Side-chain substitutions in a nanobody directed at the lipoprotein YsaB

The target is YsaB, an uncharacterized lipoprotein from Escherichia coli O157:H7, taken here as the sequence: CSTPSPVQKAQRVKVDPLRSLNMEALCKDQAAKRYNTGEQKIDVTAFEQFQGSYEMRGYTFRKEQFVCSFDADGHFLHLSMR

The starting binder is a nanobody of 122 residues: QLQLVESGGGLVQAGGSLRLSCTASGFGDAAGWFRQGPGKEREFVASILKGSTTGYYADSVKGRFTISRDNAKNTLYLQMNSLKSEDTAVYYCATGKIYLGLYVTTDSFDYWGKGTRVTVSS

Predicted structure:
Amino acid sequence: CSTPSPVQKAQRVKVDPLRSLNMEALCKDQAAKRYNTGEQKIDVTAFEQFQGSYEMRGYTFRKEQFVCSFDADGHFLHLSMR
Amino acid sequence: QLQLVESGGGLVQAGGSLRLSCTASGFGDAAGWFRQGPGKEREFVASILKGSTTGYYADSVKGRFTISRDNAKNTLYLQMNSLKSEDTAVYYCATGKIYLGLYVTTDSFDYWGKGTRVTVSS
Repeated sequence: CSTPSPVQKAQRVKVDPLRSLNMEALCKDQAAKRYNTGEQKIDVTAFEQFQGSYEMRGYTFRKEQFVCSFDADGHFLHLSMR
Repeated sequence: QLQLVESGGGLVQAGGSLRLSCTASGFGDAAGWFRQGPGKEREFVASILKGSTTGYYADSVKGRFTISRDNAKNTLYLQMNSLKSEDTAVYYCATGKIYLGLYVTTDSFDYWGKGTRVTVSS
């Protein structure tokens, strides 16, 4: 349960608009499941890159806010309800 | 099987604006615009997910170009403002399927239009 720290891959990762597209798709999928609604009712409105991670912020049609977090390789980590 | 038809290209002066349209019978998970300038490789311009209002852009066009779509009309748009001579290219509309968890590249776009020519004069 402890050892598999995500290995941060190389610093060669740069902001790539096609990679961002895929992460938005993952985030909307996760939010639709968490809020038990359709993906068409989920909007992702912001995308931020950090060292070793990415965050996407969005809301549902009911103004419920969430944040999707990703590792440096674009793997979904978790959705935080706000 | 799927056909994409671009329109709206033409000759425009530097600093001017032009709107490209792409009509299809349907778009896949991703839709986008690419361009190929004289003697250059085809390059990414902008992309957008099905059902989204958020576009993603190449650095060279960020802040000047806006991608959008009209789901009711099955039409993808590229609004090009503050055009520069470097924007001269054949612009292609493309669409493809996204597999969650996989890296999206140009090869992820399976369907391409024939292109529309944009020439920006000084």

Residues are numbered sequentially along each chain, not by an antibody scheme. All complexes are computed models, and the outcomes drawn from them are predictions rather than measurements.

The site centres on a helical stretch of the target, from Pro17 to Asp29. It offers nonpolar surface at Pro17, Leu18, Leu21, Ala25 and Leu26, and hydrogen-bonding groups at Asn22, Glu24 and the backbone of Val44 in a nearby strand. Every substitution is made in the binder, and each trial starts from, and is compared with, the best design so far.

1. Ile98Val shortens a side chain that rests against target Leu21. The substitution is predicted to be tolerated, without gain, and the starting design is kept. Val98 only grazes target Asn22 and Ala25, and binder Tyr56 no longer packs against target Glu24. The contact between position 98 and target Leu21 therefore seems dispensable.

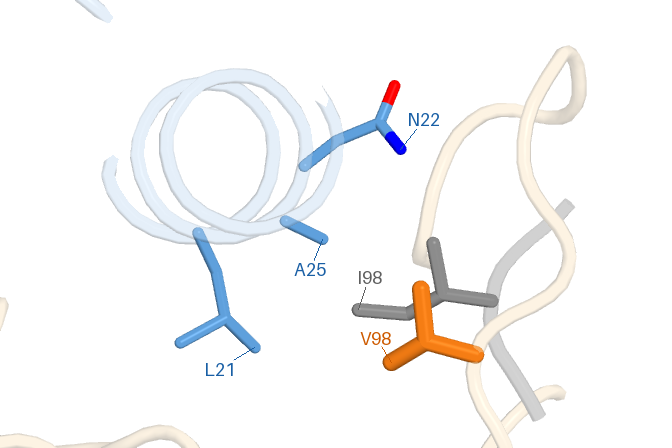
Ile98Val beside target Leu21, Asn22 and Ala25, with the old side chain gray, the new one orange and target residues blue. Each close-up shows one of several predicted models, with close polar atoms joined by dashes; the text counts only contacts that most of the models share.

2. Gly101Val adds a branched side chain where glycine just brushes target Leu26. The variant comes out level in the prediction and is set aside. Val101 finds no lasting partner, which may be why its extra bulk brings nothing. Elsewhere, binder Asp59 meets target Lys14 and binder Tyr103 hydrogen-bonds to target Arg19, while binder Ile98 leaves target Leu21.

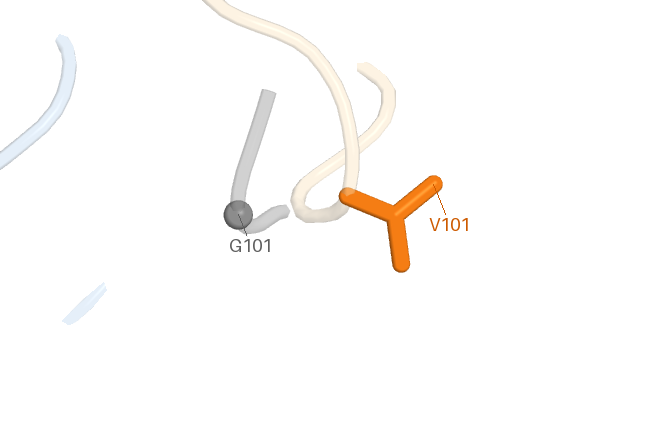
Gly101Val, with the old binder overlaid on the new pose and no target residue near enough to draw.

3. Tyr56Leu replaces a residue that lies across target Pro17, Ser20, Leu21 and Glu24 and hydrogen-bonds to that glutamate. It is predicted to be severely damaging and is discarded. The binder can no longer be placed with confidence. Leucine is nonpolar, but probably cannot stand in for a broad ring tipped with a hydroxyl.

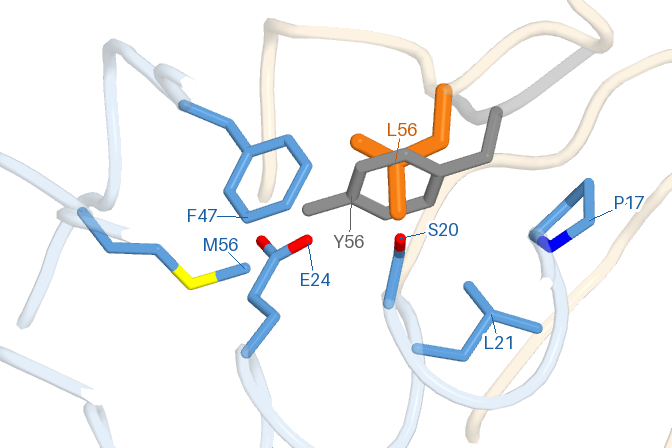
Tyr56Leu with target Pro17, Ser20, Leu21, Glu24, Phe47 and Met56.

4. Tyr56Leu is now paired with Thr105Trp, which enlarges a residue in faint contact with target Leu18. The pair comes out far behind in the prediction and is dropped. Again no reliable binding arrangement emerges. Tryptophan evidently does not make up for the missing tyrosine, although its own effect cannot be separated.

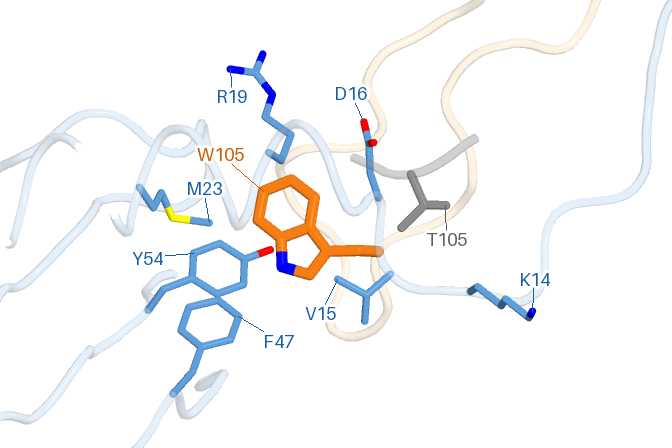
Thr105Trp, with the old binder overlaid on the new pose, near target residues including Lys14, Val15, Asp16 and Arg19.

5. Leu100Ile moves the branch point of a side chain seated on target Ala25, Leu26 and Asp29. The change is predicted to be harmless but is not adopted. Ile100 keeps the same partners, suggesting that either isomer can cover this patch. Binder Thr54 loses its hydrogen bond to target Val44, and binder Tyr56 its packing against target Glu24, at no evident cost.

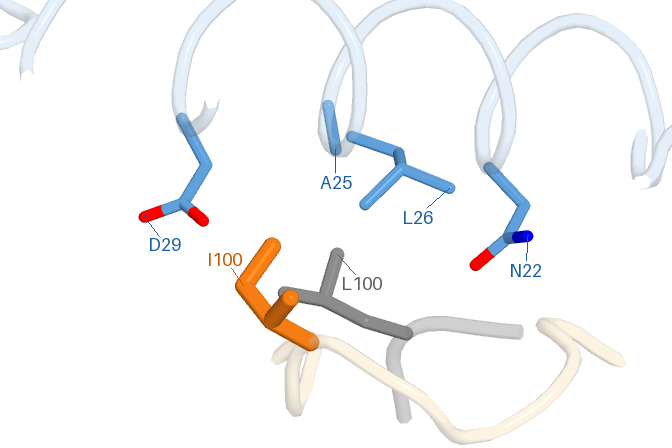
Leu100Ile with target Asn22, Ala25, Leu26 and Asp29.

6. Val104Glu puts a negative charge where valine lies against target Leu18 and Asn22. It is predicted to be very harmful, and valine stays. The model gives no dependable contacts to examine. A likely cause is the cost of stripping water from a carboxylate next to a leucine.

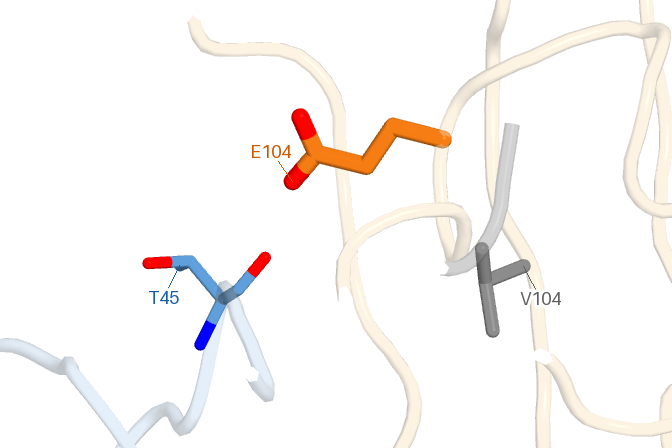
Val104Glu, with the old binder overlaid on the new pose and target Thr45 drawn.

7. Val104Leu lengthens the same valine, beside target Leu18 and Asn22, without adding charge. It comes out slightly ahead in the prediction and becomes the best design so far. Leu104 touches both Leu18 and Leu21 of the target, while binder Ile98 gives up Leu21. The longer side chain plausibly bridges the two leucines better, although part of this is an exchange of contacts.

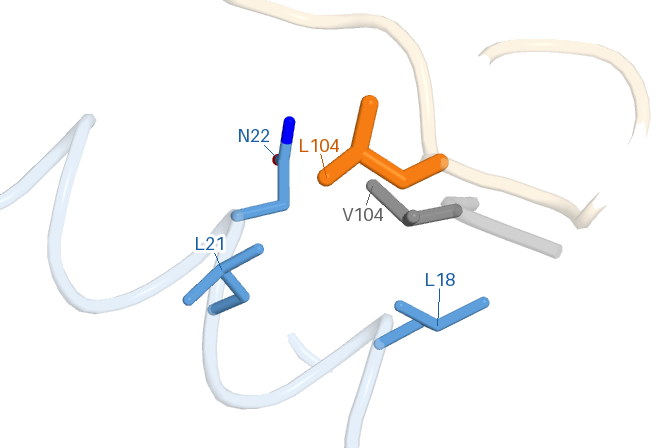
Val104Leu with target Leu18, Leu21 and Asn22.

8. Ala30Trp places a large ring system where alanine makes only glancing contact with target Leu21. The variant falls far behind in the prediction and is rejected. Its position on the target becomes uncertain, perhaps because there is too little room for tryptophan without disturbing the binder's loops.

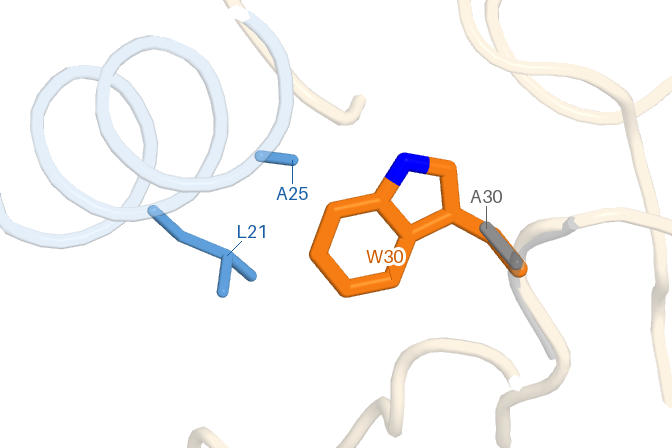
Ala30Trp near target Leu21 and Ala25, with the old binder overlaid on the new pose.

9. Leu49Lys gives a positive charge to a position nestled against target Leu21, Glu24 and Ala25. This is predicted to be highly damaging, so leucine is retained. No trustworthy complex results. Lysine could in principle pair with the glutamate, but burying its charge beside the two nonpolar residues probably costs more than it returns.

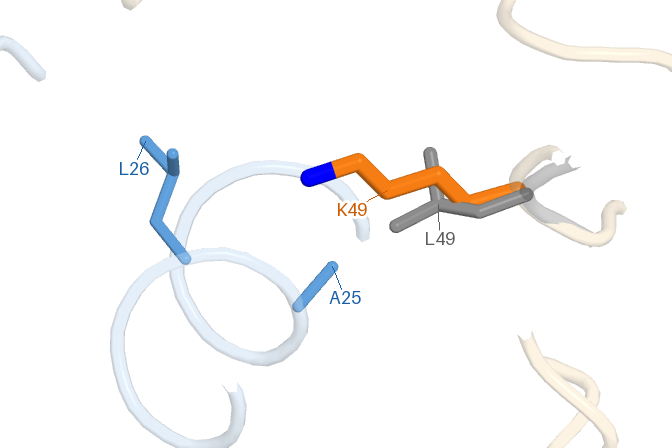
Leu49Lys near target Ala25 and Leu26, with the old binder overlaid on the new pose.

10. Ala31Ile and Ile98Val are made together; Ala31 has no stable target contact, and Ile98 now leans on target Ala25. The combination is predicted to be tolerated and is not carried forward. Ile31 also lacks a partner, and Val98 skims target Asn22 and Ala25, so neither position appears to bear much load. Binder Leu104 gains packing and a backbone hydrogen bond with target Asn22, while binder Lys62 nears the like charge of target Lys14.

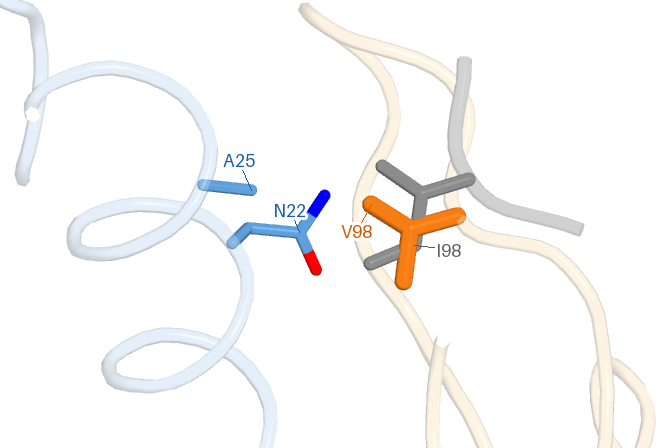
Ile98Val with target Asn22 and Ala25.

11. Thr54Ile removes a hydroxyl bonded to the backbone of target Val44, and Leu102Asn alters a residue whose backbone bonds to target Asn22. Together they come out even in the prediction, and neither is kept. Ile54 lies along target Val44, Thr45, Ala46 and Phe47, perhaps trading a hydrogen bond for packing of similar worth. Asn102 preserves the backbone bond, which needs no particular side chain. Other contacts shift, including a new bond from the backbone of binder Lys50 to target Lys28.

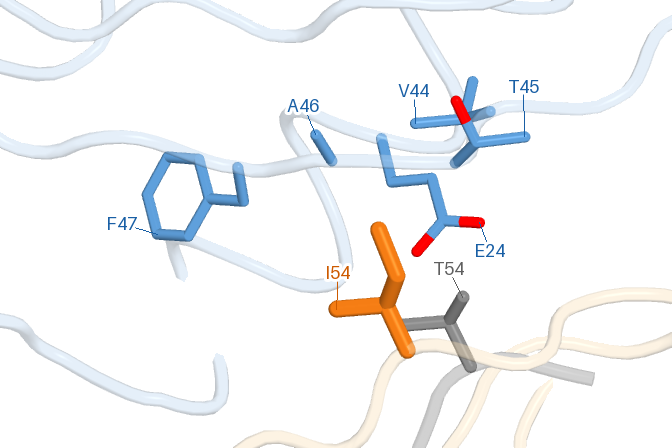
Thr54Ile with target Glu24, Val44, Thr45, Ala46 and Phe47.

12. Gly51Ser changes a residue that scarcely reaches target Lys28, while Thr54Met replaces the threonine bonded to target Val44. The pair is predicted to be advantageous and joins Leu104 in the best design so far. The Ser51 backbone hydrogen-bonds to target Lys28, and Met54 settles on target Val44 and Ala46. Binder Ile98 regains target Leu21, and the backbone of binder Gly101 bonds to target Asn22. Either substitution could account for the gain.

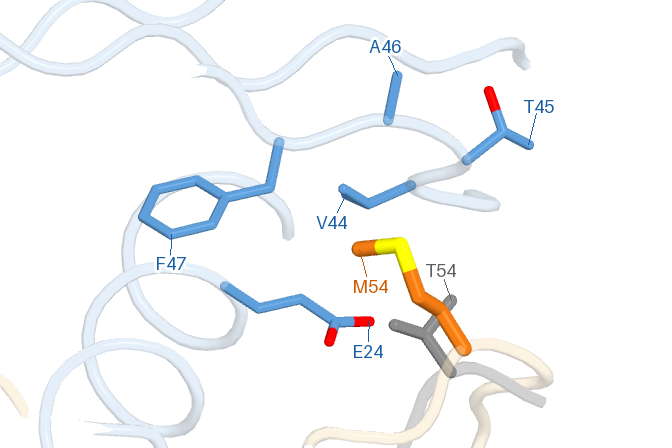
Thr54Met with target Glu24, Val44, Thr45, Ala46 and Phe47.

13. Ile98Val and Leu102Asn are combined, the first at a contact with target Leu21 and Ala25, the second at the backbone bond to target Asn22. They are predicted to be harmless, and the best design so far stands. Val98 again touches only lightly and Asn102 holds its bond, although binder Gly101 loses its own to target Asn22. Neither original side chain seems essential.

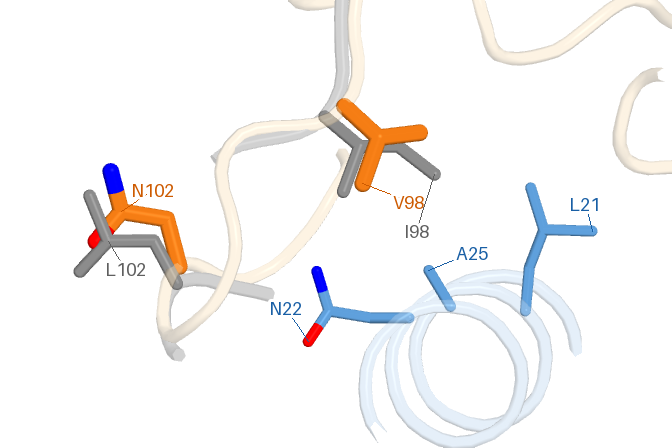
Ile98Val and Leu102Asn with target Leu21, Asn22 and Ala25.

14. Met54Thr removes the methionine lying on target Val44 and Ala46 while leaving binder Ser51 in place. The reversion comes out behind in the prediction, so methionine stays. Thr54 hardly meets target Val44 and does not recover its earlier hydrogen bond. Ser51 gains contacts with target Lys28 and Glu39, but several others lapse, including binder Leu104 against target Leu18. Methionine thus appears to contribute in its own right, at least alongside Ser51.

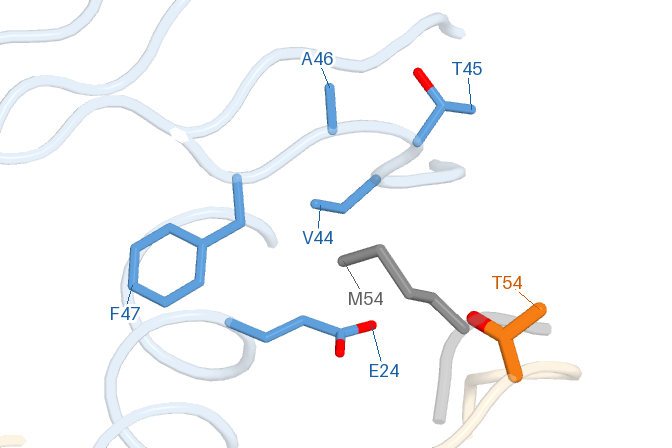
Met54Thr with target Glu24, Val44, Thr45, Ala46 and Phe47.

15. Leu49Met puts an unbranched side chain in place of the leucine against target Leu21, Glu24 and Ala25. It is predicted to be harmful and is not kept. Met49 has the same partners, so its own contacts do not explain the loss. Changes elsewhere may matter: binder Asp29 and Lys62 approach like charges at target Glu39 and Lys14, and binder Tyr56 and Ile98 each lose some packing.

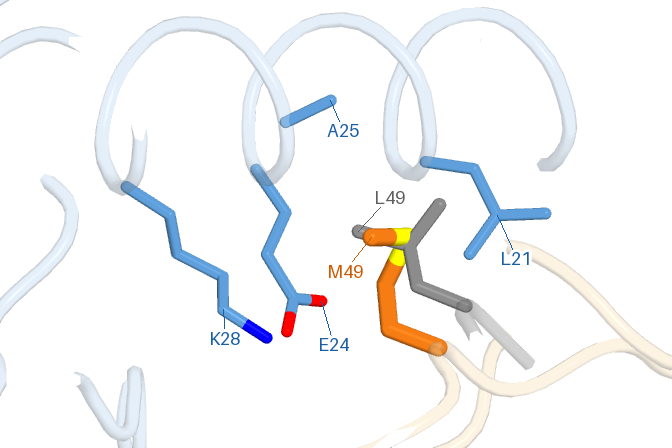
Leu49Met with target Leu21, Glu24, Ala25 and Lys28.

16. Tyr99Asn changes a residue whose backbone bonds to target Asn22, and Leu104Ile reshapes the side chain spanning target Leu18 and Leu21. The prediction puts the pair neither ahead nor behind, and it is set aside. Asn99 loses the bond, as does binder Gly101, whereas Ile104 keeps both leucines and adds target Asn22. Gains and losses may cancel, but the two substitutions are not tested separately.

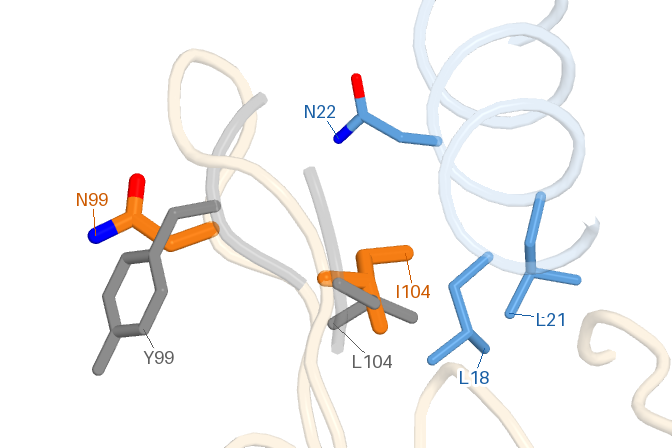
Leu104Ile and Tyr99Asn with target Leu18, Leu21 and Asn22.

17. Met54Asn exchanges the methionine on target Val44 and Ala46 for a shorter, polar side chain. The substitution is predicted to be helpful and is adopted. Asn54 packs against target Glu24 and hydrogen-bonds both to it and to the backbone of target Val44. Binder Ser51 adds a side-chain bond to target Lys28, while binder Ile98 leaves target Leu21. The amide probably succeeds by linking helix and strand, which threonine, isoleucine and methionine do not do in these models.

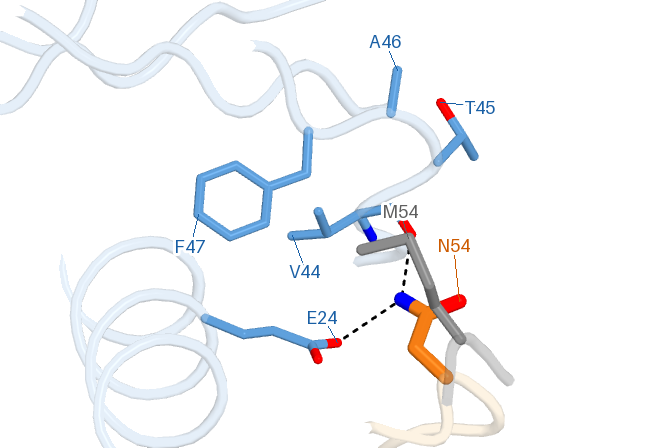
Met54Asn with target Glu24, Val44, Thr45, Ala46 and Phe47.

The best design overall comes from trial 17 and differs from the start by Gly51Ser, Thr54Asn and Val104Leu. It comes out far ahead of the starting design in the prediction, although its interface is modelled with only moderate confidence.

Its sequence is: QLQLVESGGGLVQAGGSLRLSCTASGFGDAAGWFRQGPGKEREFVASILKSSTNGYYADSVKGRFTISRDNAKNTLYLQMNSLKSEDTAVYYCATGKIYLGLYLTTDSFDYWGKGTRVTVSS

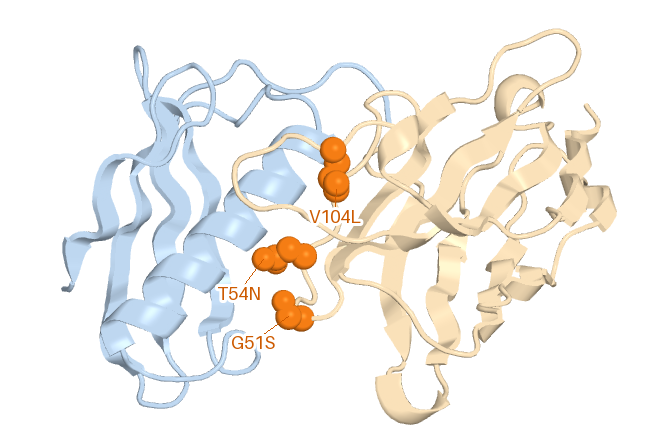
The whole final complex, with the target pale blue, the binder pale orange and side chains that differ from the start as orange spheres.

Against this target, the predictions favor nonpolar cover for the helical face, bordered by hydrogen bonds. Binder positions 49, 56 and 104 appear to carry the centre, around target Leu18 and Leu21. Position 56 favors tyrosine over leucine, position 49 favors leucine even over methionine, and position 104 suits a branched nonpolar residue, with leucine slightly ahead of valine. Binder Phe44 and Phe109 also cover target Leu18 but remain untested, and position 100 accepts leucine or isoleucine.

At the border, the predictions favor asparagine at binder position 54, joining target Glu24 to the Val44 backbone. Binder Ser51 engages target Lys28, although its separate benefit is not established. Binder positions 98 and 102 accept the alternatives tried, the latter bonding through its backbone. The changes to avoid, on these predictions, are lysine at 49 or glutamate at 104, which bring charge to the nonpolar face, tryptophan in place of the binder's small Ala30, and the loss of its Tyr56.